Biochemist: The target is a bacterial HypC/HybG/HupF family hydrogenase formation chaperone: MCLAVPCKVIEIEGRHALVEGAGHRRQVETLLLKNKDVRVGDYLLVHEELAITILPTDEALRILKMIESLSELPGVH

The starting nanobody, numbered sequentially like the target, is: EVQLQASGGGLVQAGGSLRLSCAASGSIYRVLSWAWYRQSPGKERELVAKSVGDRITYADSVKGRFTISNDAAKNTVDLQMNSLKPEDTAVYYCNALVLPRSGVVFVVEHVWGQGTQVTVSS

Co-folded model of the target and the binder:
Amino acid sequence: MCLAVPCKVIEIEGRHALVEGAGHRRQVETLLLKNKDVRVGDYLLVHEELAITILPTDEALRILKMIESLSELPGVH
Amino acid sequence: EVQLQASGGGLVQAGGSLRLSCAASGSIYRVLSWAWYRQSPGKERELVAKSVGDRITYADSVKGRFTISNDAAKNTVDLQMNSLKPEDTAVYYCNALVLPRSGVVFVVEHVWGQGTQVTVSS
């Protein structure tokens, strides 16, 4: 099981977007977004190198807070 | 819980055709990718065809003979197998990368169907 994580769009080029999440920049493919317009500053839900959908900013930030909270649970190595 | 149900296998003469189908059931937000794998006795499982959005990949051994297609509304994937050869004899498995409908965070899962036997006779 892996989490899909919100990442912020930094740059867009062709079929790819450069995104930033968890302190890294990486390139993701946008083929699953269909015909949606992606803009710099949008948040994408990302799994590995695939962008799944565009998230509203408030939802993305809420998800990121939840993910951060999971990493702080007692007993997690 | 997401489950995959595969069907359509059987026995066919060389040169014949078969169509495999695989249906996903359960609480699904989105299927991110579909794949068909096969495994012959004494060999490792190999990718046959994979679909991610409009990107389709085939194993070299099946290009031009097999066609993968999916129906997003029904959450199904098919594999149309034409010009079958004895070398295509194997157990075929469908696989999907799914995003279940879930709570606050999004968890991605690989799900496997049961195998279906395809036997191609000379």

Structural biologist: Every structure and outcome here is a prediction, with no measurements behind it.

Biochemist: Tell me if V52->Y in the binder compromises binding.

Structural biologist: Yes, predicted binding is compromised. Tyrosine keeps this CDR2 position against the target's L50, but the binder's R30 and L32, both in CDR1, stop resting on the target's L32. The ring may be too bulky to let its neighbours settle. We keep valine.

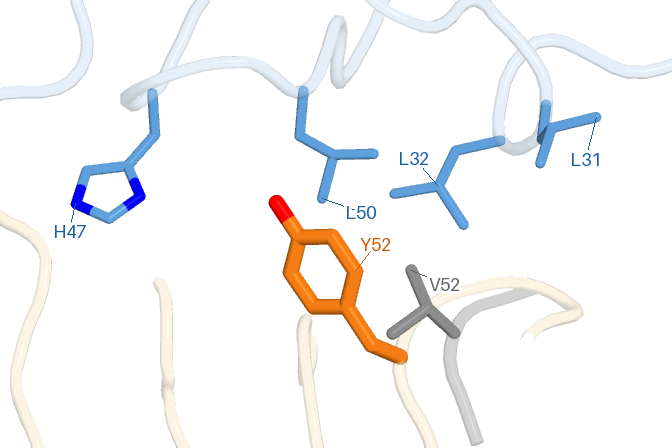
V52->Y near target L31, L32, H47 and L50, with the old side chain gray, the new one orange and target residues blue. Here and below, any dashes link polar atoms that lie close in one sampled model; the text follows the consensus of the predictions, so the two can differ.

Biochemist: Can you tell me whether F106->Y damages the interface?

Structural biologist: No, it is predicted to benefit binding. In CDR3, F106 makes a backbone hydrogen bond with the target's A4 and lies against L45 and I63. Tyrosine preserves all that, reaches L55 and hydrogen-bonds to E59. Its hydroxyl seems well suited to a greasy site with an acidic edge. Y106 enters the working design.

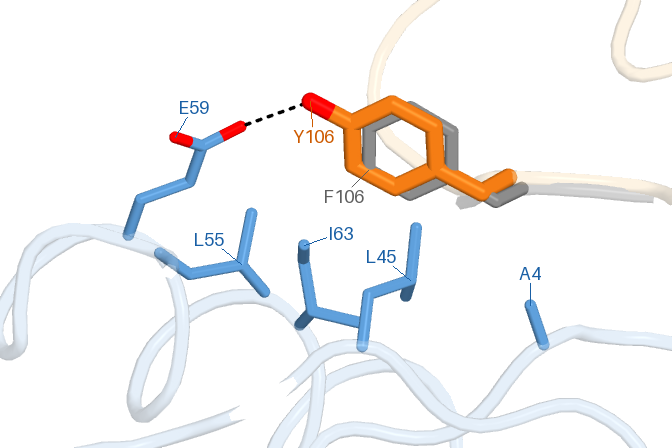
F106->Y with target A4, L45, L55, E59 and I63.

Biochemist: Is the L99->F variant worse at binding than the working design?

Structural biologist: Yes, it is computed to be worse. Leucine in CDR3 only grazes the target's L45 and I52, while phenylalanine presses on both. But the binder's R30 loses its nonpolar contact with target L32, and its E109 leaves target M1. Filling this space may displace other contacts, so leucine stays.

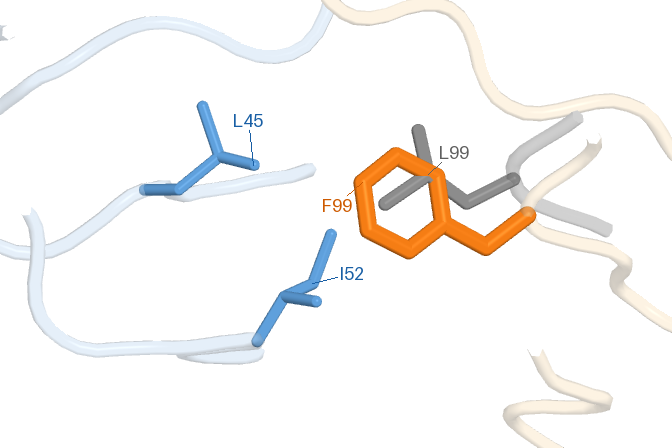
L99->F beside target L45 and I52.

Biochemist: Will the target be bound less tightly after V52->I?

Structural biologist: No, about equally tightly in the model. Valine in the working design touches the target's L31, L32 and L50, and isoleucine meets the same leucines. The extra carbon finds no new partner, and we stay with valine.

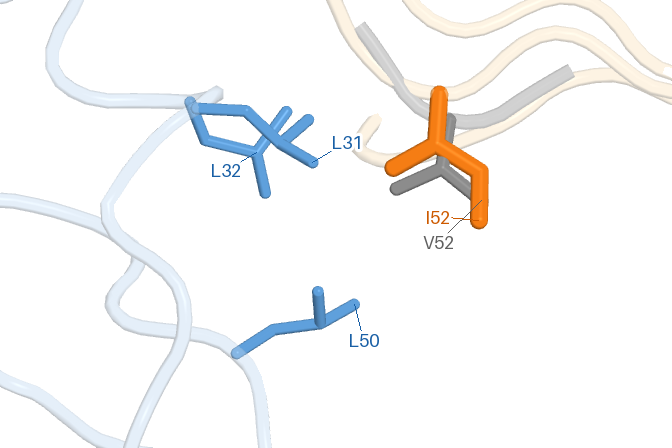
V52->I among target L31, L32 and L50.

Biochemist: Does Y106->A compromise binding relative to the working design?

Structural biologist: Yes, the prediction is weaker binding. The backbone bond to target A4 survives, but alanine cannot reach L45, L55, I63 or E59. Other contacts rearrange, including a new hydrogen bond from binder H110 to target H47, without making up the loss. The side chain at 106 evidently matters, and tyrosine stays.

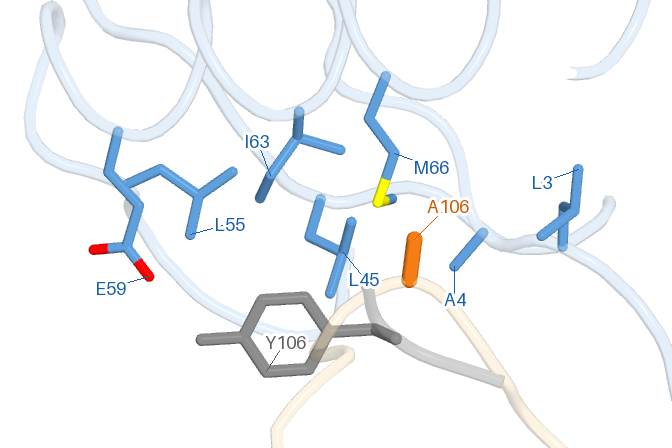
Y106->A with target L3, A4, L45, L55, E59, I63 and M66.

Biochemist: How does R30->K/Y106->R affect recognition of the target?

Structural biologist: Predicted recognition is essentially the same. Like arginine, K30 hydrogen-bonds to the backbone of target L32 and I52, though it no longer leans on L32. R106 keeps A4 and L45, gives up L55 and I63, and forms a salt bridge with E59. Charge pairing may offset the lost hydrophobic contact, but the changes aren't separated. Neither is kept.

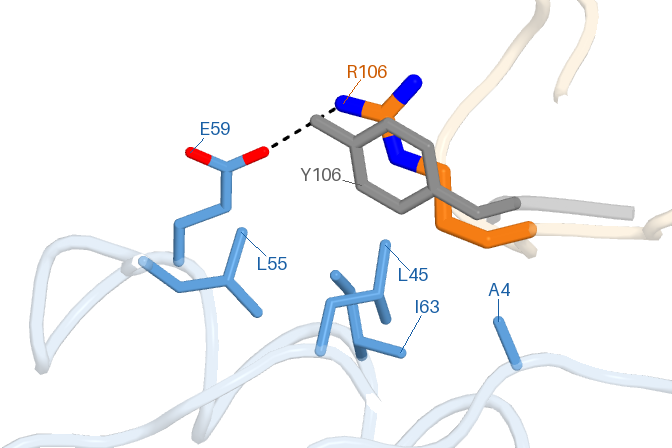
Y106->R with target A4, L45, L55, E59 and I63.

Biochemist: Tell me whether L32->H/G53->K/R55->H weakens binding.

Structural biologist: Yes, predicted binding drops sharply, and the pose shifts. The binder's H32 still meets target L32 and I52, and K53 in CDR2 lies against that same leucine. H55 touches target R15 and L31 but lacks arginine's salt bridge to E29, and binder R30 loses its hydrogen bonds. Polar groups beside the leucines and the missing charge pair could both contribute. We discard the set.

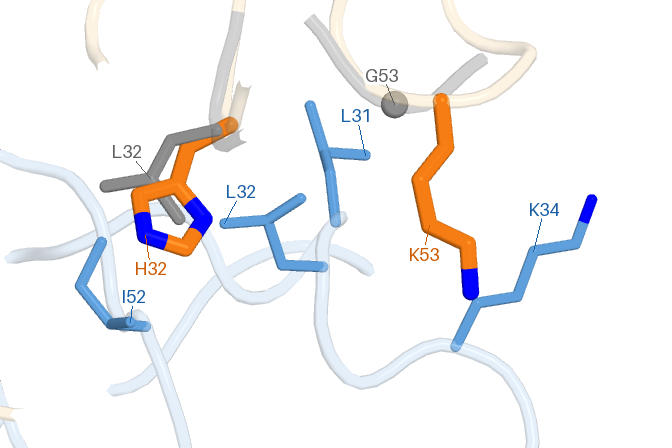
L32->H/G53->K near target L31, L32, K34 and I52.

Biochemist: Would V52->D/D54->R damage the interface?

Structural biologist: Yes, binding is expected to suffer badly. Valine's contacts with target L31, L32 and L50 dwindle to aspartate brushing L32. R54 reaches target L31, where D54 has no steady partner. A carboxylate among leucines is probably costly, though the arginine could share the blame. Both are dropped.

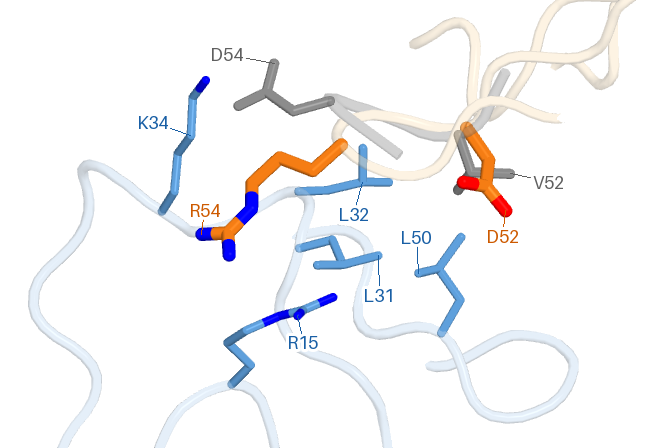
V52->D/D54->R with target R15, L31, L32, K34 and L50.

Biochemist: Is V52->L/V105->L a worse binder than the working design?

Structural biologist: No, it is predicted to be better. L52 meets the same target leucines as valine, and L105 in CDR3 still lies on target L3 and M66. The longer side chains may fit these nonpolar patches more snugly, but with no new partners, the contacts don't explain the gain or say which change supplies it. Both join the working design.

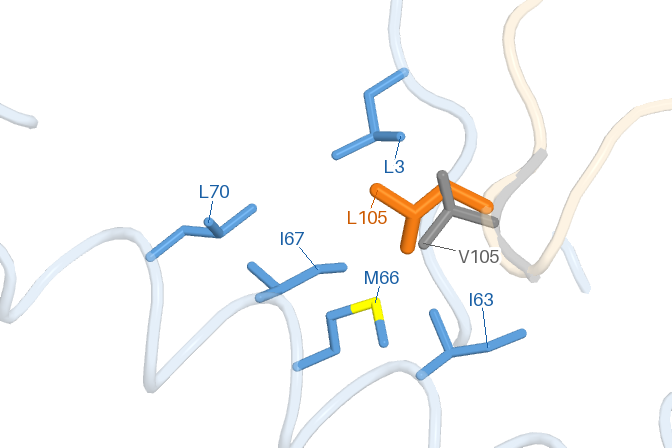
V105->L with target L3, I63, M66, I67 and L70.

Biochemist: Will the target be held less tightly after D54->T/L99->G/V107->N?

Structural biologist: Yes, far less tightly in the model. T54 gains hydrogen bonds to target E29, but G99 loses leucine's light touch on L45 and I52. In CDR3, N107 gives up valine's contact with target M1 and merely skims C2 and L3. The binder's L52 also leaves target L31 and L32. New polar contacts apparently can't replace the nonpolar ones, and we keep none of these.

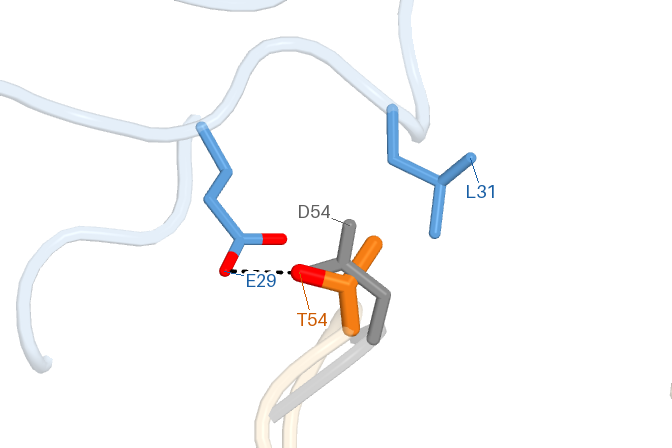
D54->T with target E29 and L31, the old binder overlaid on the new pose.

Biochemist: Does R30->Q/L99->V/V104->G compromise binding relative to the working design?

Structural biologist: No, it is a predicted improvement. Q30 loses arginine's hydrogen bonds to the backbone of target L32 and I52. It only grazes I52, as does V99. In CDR3, G104 trades valine's contact with target M66 for a faint touch on I63 and M66. These thinner contacts don't explain the gain, though smaller side chains might let the loops settle. All three are carried forward.

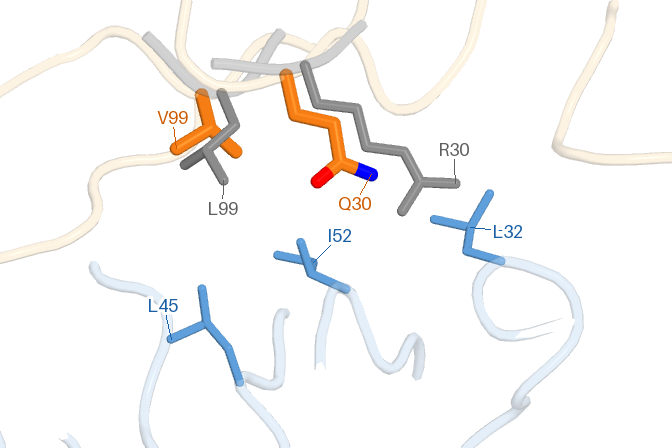
R30->Q/L99->V near target L32, L45 and I52.

Biochemist: Help me understand the effect of S102->V/V107->F on recognition.

Structural biologist: Computed recognition is about the same. CDR3 position 102 has no steady target contact either way. F107 extends valine's contact with target M1 to C2 and L3. Elsewhere, binder R101 gains a salt bridge to target E59, while binder D54 loses the one it has with target R15 in the working design. Gains and losses may cancel, and we adopt neither change.

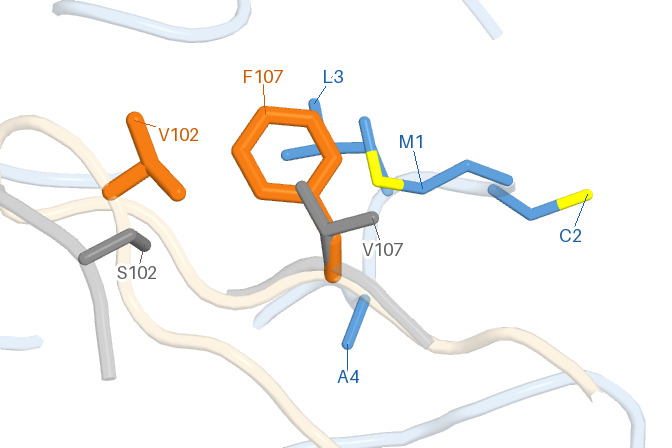
S102->V/V107->F with target M1, C2, L3 and A4.

Biochemist: Tell me if D54->Y/Y106->F compromises binding.

Structural biologist: Yes, predicted binding is weaker. Y54 hydrogen-bonds to target R15 and rests on R15 and L31, but forfeits aspartate's salt bridges to R15 and K34. F106 retains A4, L45, L55 and I63 while losing E59. That fits the earlier preference for tyrosine at 106, although either change could contribute. The working design stands.

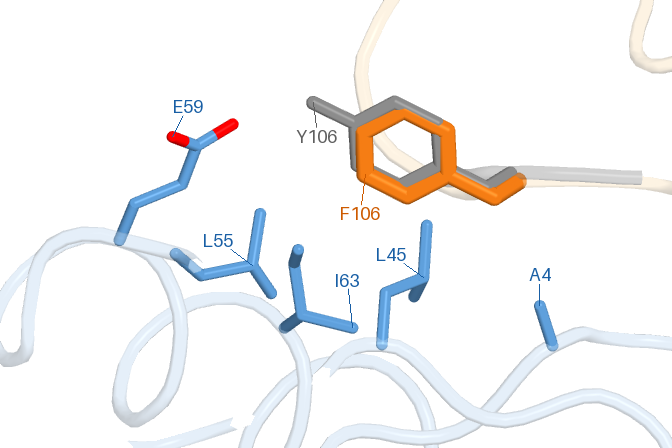
Y106->F with target A4, L45, L55, E59 and I63.

Biochemist: Can you say whether Y29->H/L32->W damages the interface?

Structural biologist: Yes, binding is expected to suffer. In CDR1, H29 loses tyrosine's slight contact with target T53. W32 meets target L32 and I52 just as leucine does, so its bulk brings no new partner, and binder D54 loses its bridge to target R15. The contacts single out no clear cause. We keep neither.

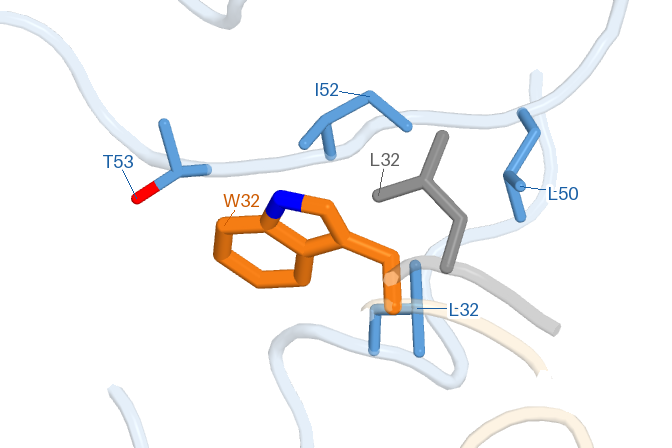
L32->W with target L32, L50, I52 and T53.

Biochemist: Is the Y106->S variant worse at binding than the working design?

Structural biologist: Yes, far worse by prediction. The model can't place the binder reliably, so there are no new contacts to read. Serine has a hydroxyl, but presumably it is too short to reach target E59 or cover L45, L55 and I63 as tyrosine does. Tyrosine stays.

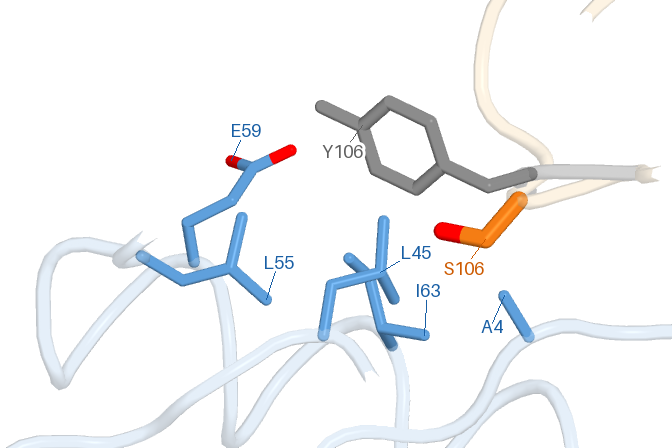
Y106->S with target A4, L45, L55, E59 and I63.

Biochemist: Will the target be bound less tightly after Y29->W/L32->P/L105->K?

Structural biologist: Yes, much less tightly, the model suggests. W29 sits more firmly on target T53, and P32 still touches target L32 and I52. K105 abandons leucine's partners, target L3 and M66, for a salt bridge with E59, while binder Y106 loses its hydrogen bond there. Lysine may be competing with tyrosine, and proline may distort CDR1. None is retained.

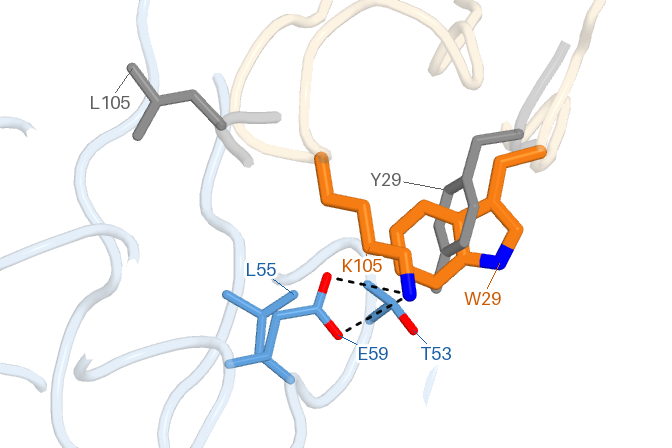
Y29->W/L105->K with target T53, L55 and E59, the old binder overlaid on the new pose.

Biochemist: Does Y106->W compromise binding relative to the working design?

Structural biologist: Yes, predicted binding falls. Tryptophan keeps the hydrogen bonds to target A4 and E59 and still covers L45 and L55, but no longer nestles against I63 or E59. The larger ring system probably fits less well, so we keep tyrosine.

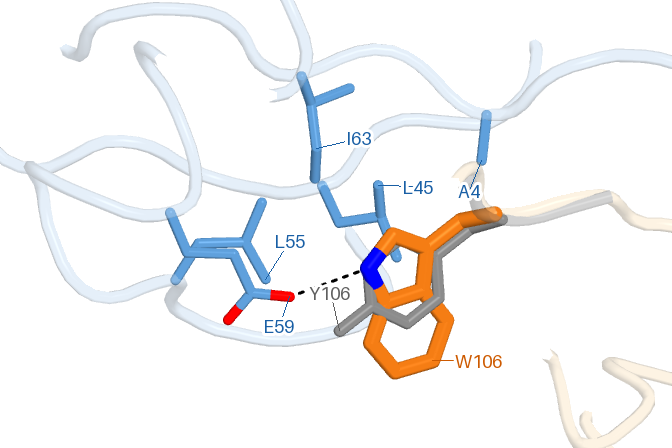
Y106->W with target A4, L45, L55, E59 and I63.

Biochemist: What does G53->W/R55->I/V108->Y do to recognition?

Structural biologist: Predicted recognition suffers greatly, and no trustworthy pose emerges. In the working design, G53 lies close to target L31 and L32, and R55 pairs with E29. In CDR3, V108 bonds to the backbone of target C2 and rests on H47. Large rings may crowd these sites, and isoleucine can't form a salt bridge, but their separate effects are unknown. We drop all three.

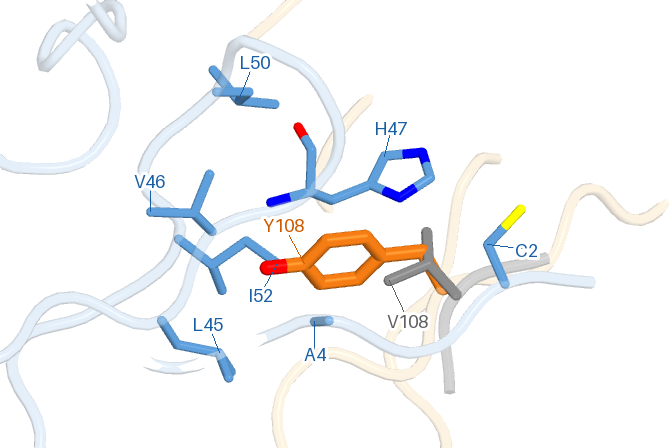
V108->Y with target C2, A4, L45, V46, H47, L50 and I52, the variant overlaid on the earlier design's pose.

Biochemist: Tell me whether Y106->W/V107->I weakens binding.

Structural biologist: Yes, predicted binding is weaker. I107 touches target M1 just as valine does. W106 keeps A4, L45 and L55 but loses I63 and, this time, the hydrogen bond to E59 too. Isoleucine doesn't rescue the tryptophan, and neither is kept.

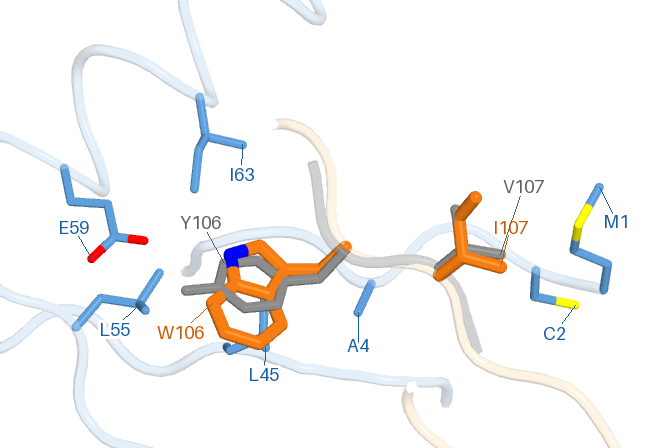
Y106->W/V107->I with target M1, C2, A4, L45, L55, E59 and I63.

Biochemist: Which design comes out best overall?

Structural biologist: The one carrying R30->Q/V52->L/L99->V/V104->G/V105->L/F106->Y. It is predicted to bind far better than the start, with a confidently modelled interface.

Its sequence is: EVQLQASGGGLVQAGGSLRLSCAASGSIYQVLSWAWYRQSPGKERELVAKSLGDRITYADSVKGRFTISNDAAKNTVDLQMNSLKPEDTAVYYCNALVVPRSGGLYVVEHVWGQGTQVTVSS

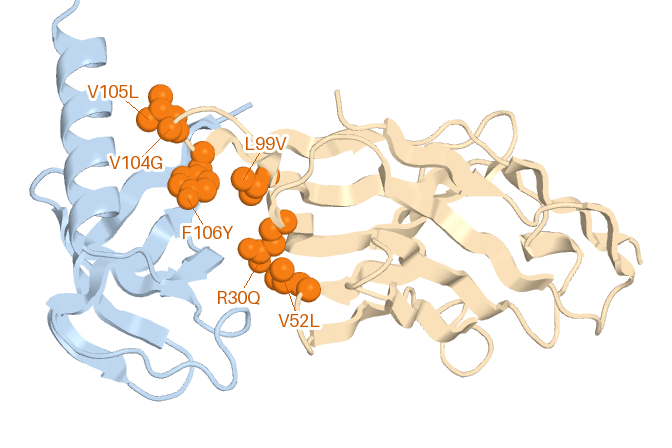
The final complex, with the target pale blue, the binder pale orange and side chains that differ from the start as orange spheres.

Biochemist: So what does this target want from a binder?

Structural biologist: The predictions favor a CDR3 whose backbone, at 106 and 108, pairs with the target's A4 and C2. Tyrosine is the preferred side chain at 106, covering target L45, L55 and I63 while hydrogen-bonding to E59. Around it, nonpolar residues suit: leucine at 105 for target L3 and M66, and valines at 107 and 108 for M1 and H47.

They also favor binder leucines at 32 and 52 against the hydrophobic patch of target L31, L32, L50 and I52. Beside it, binder D54 pairs with target R15 and K34, and binder R55 with E29, though neither is tested alone.

They disfavor small residues or tryptophan at 106, tyrosine at 52 and phenylalanine at 99. Charges at 52 or 105 and bulk at 53 or 108 also look risky, but that evidence comes only from combined changes.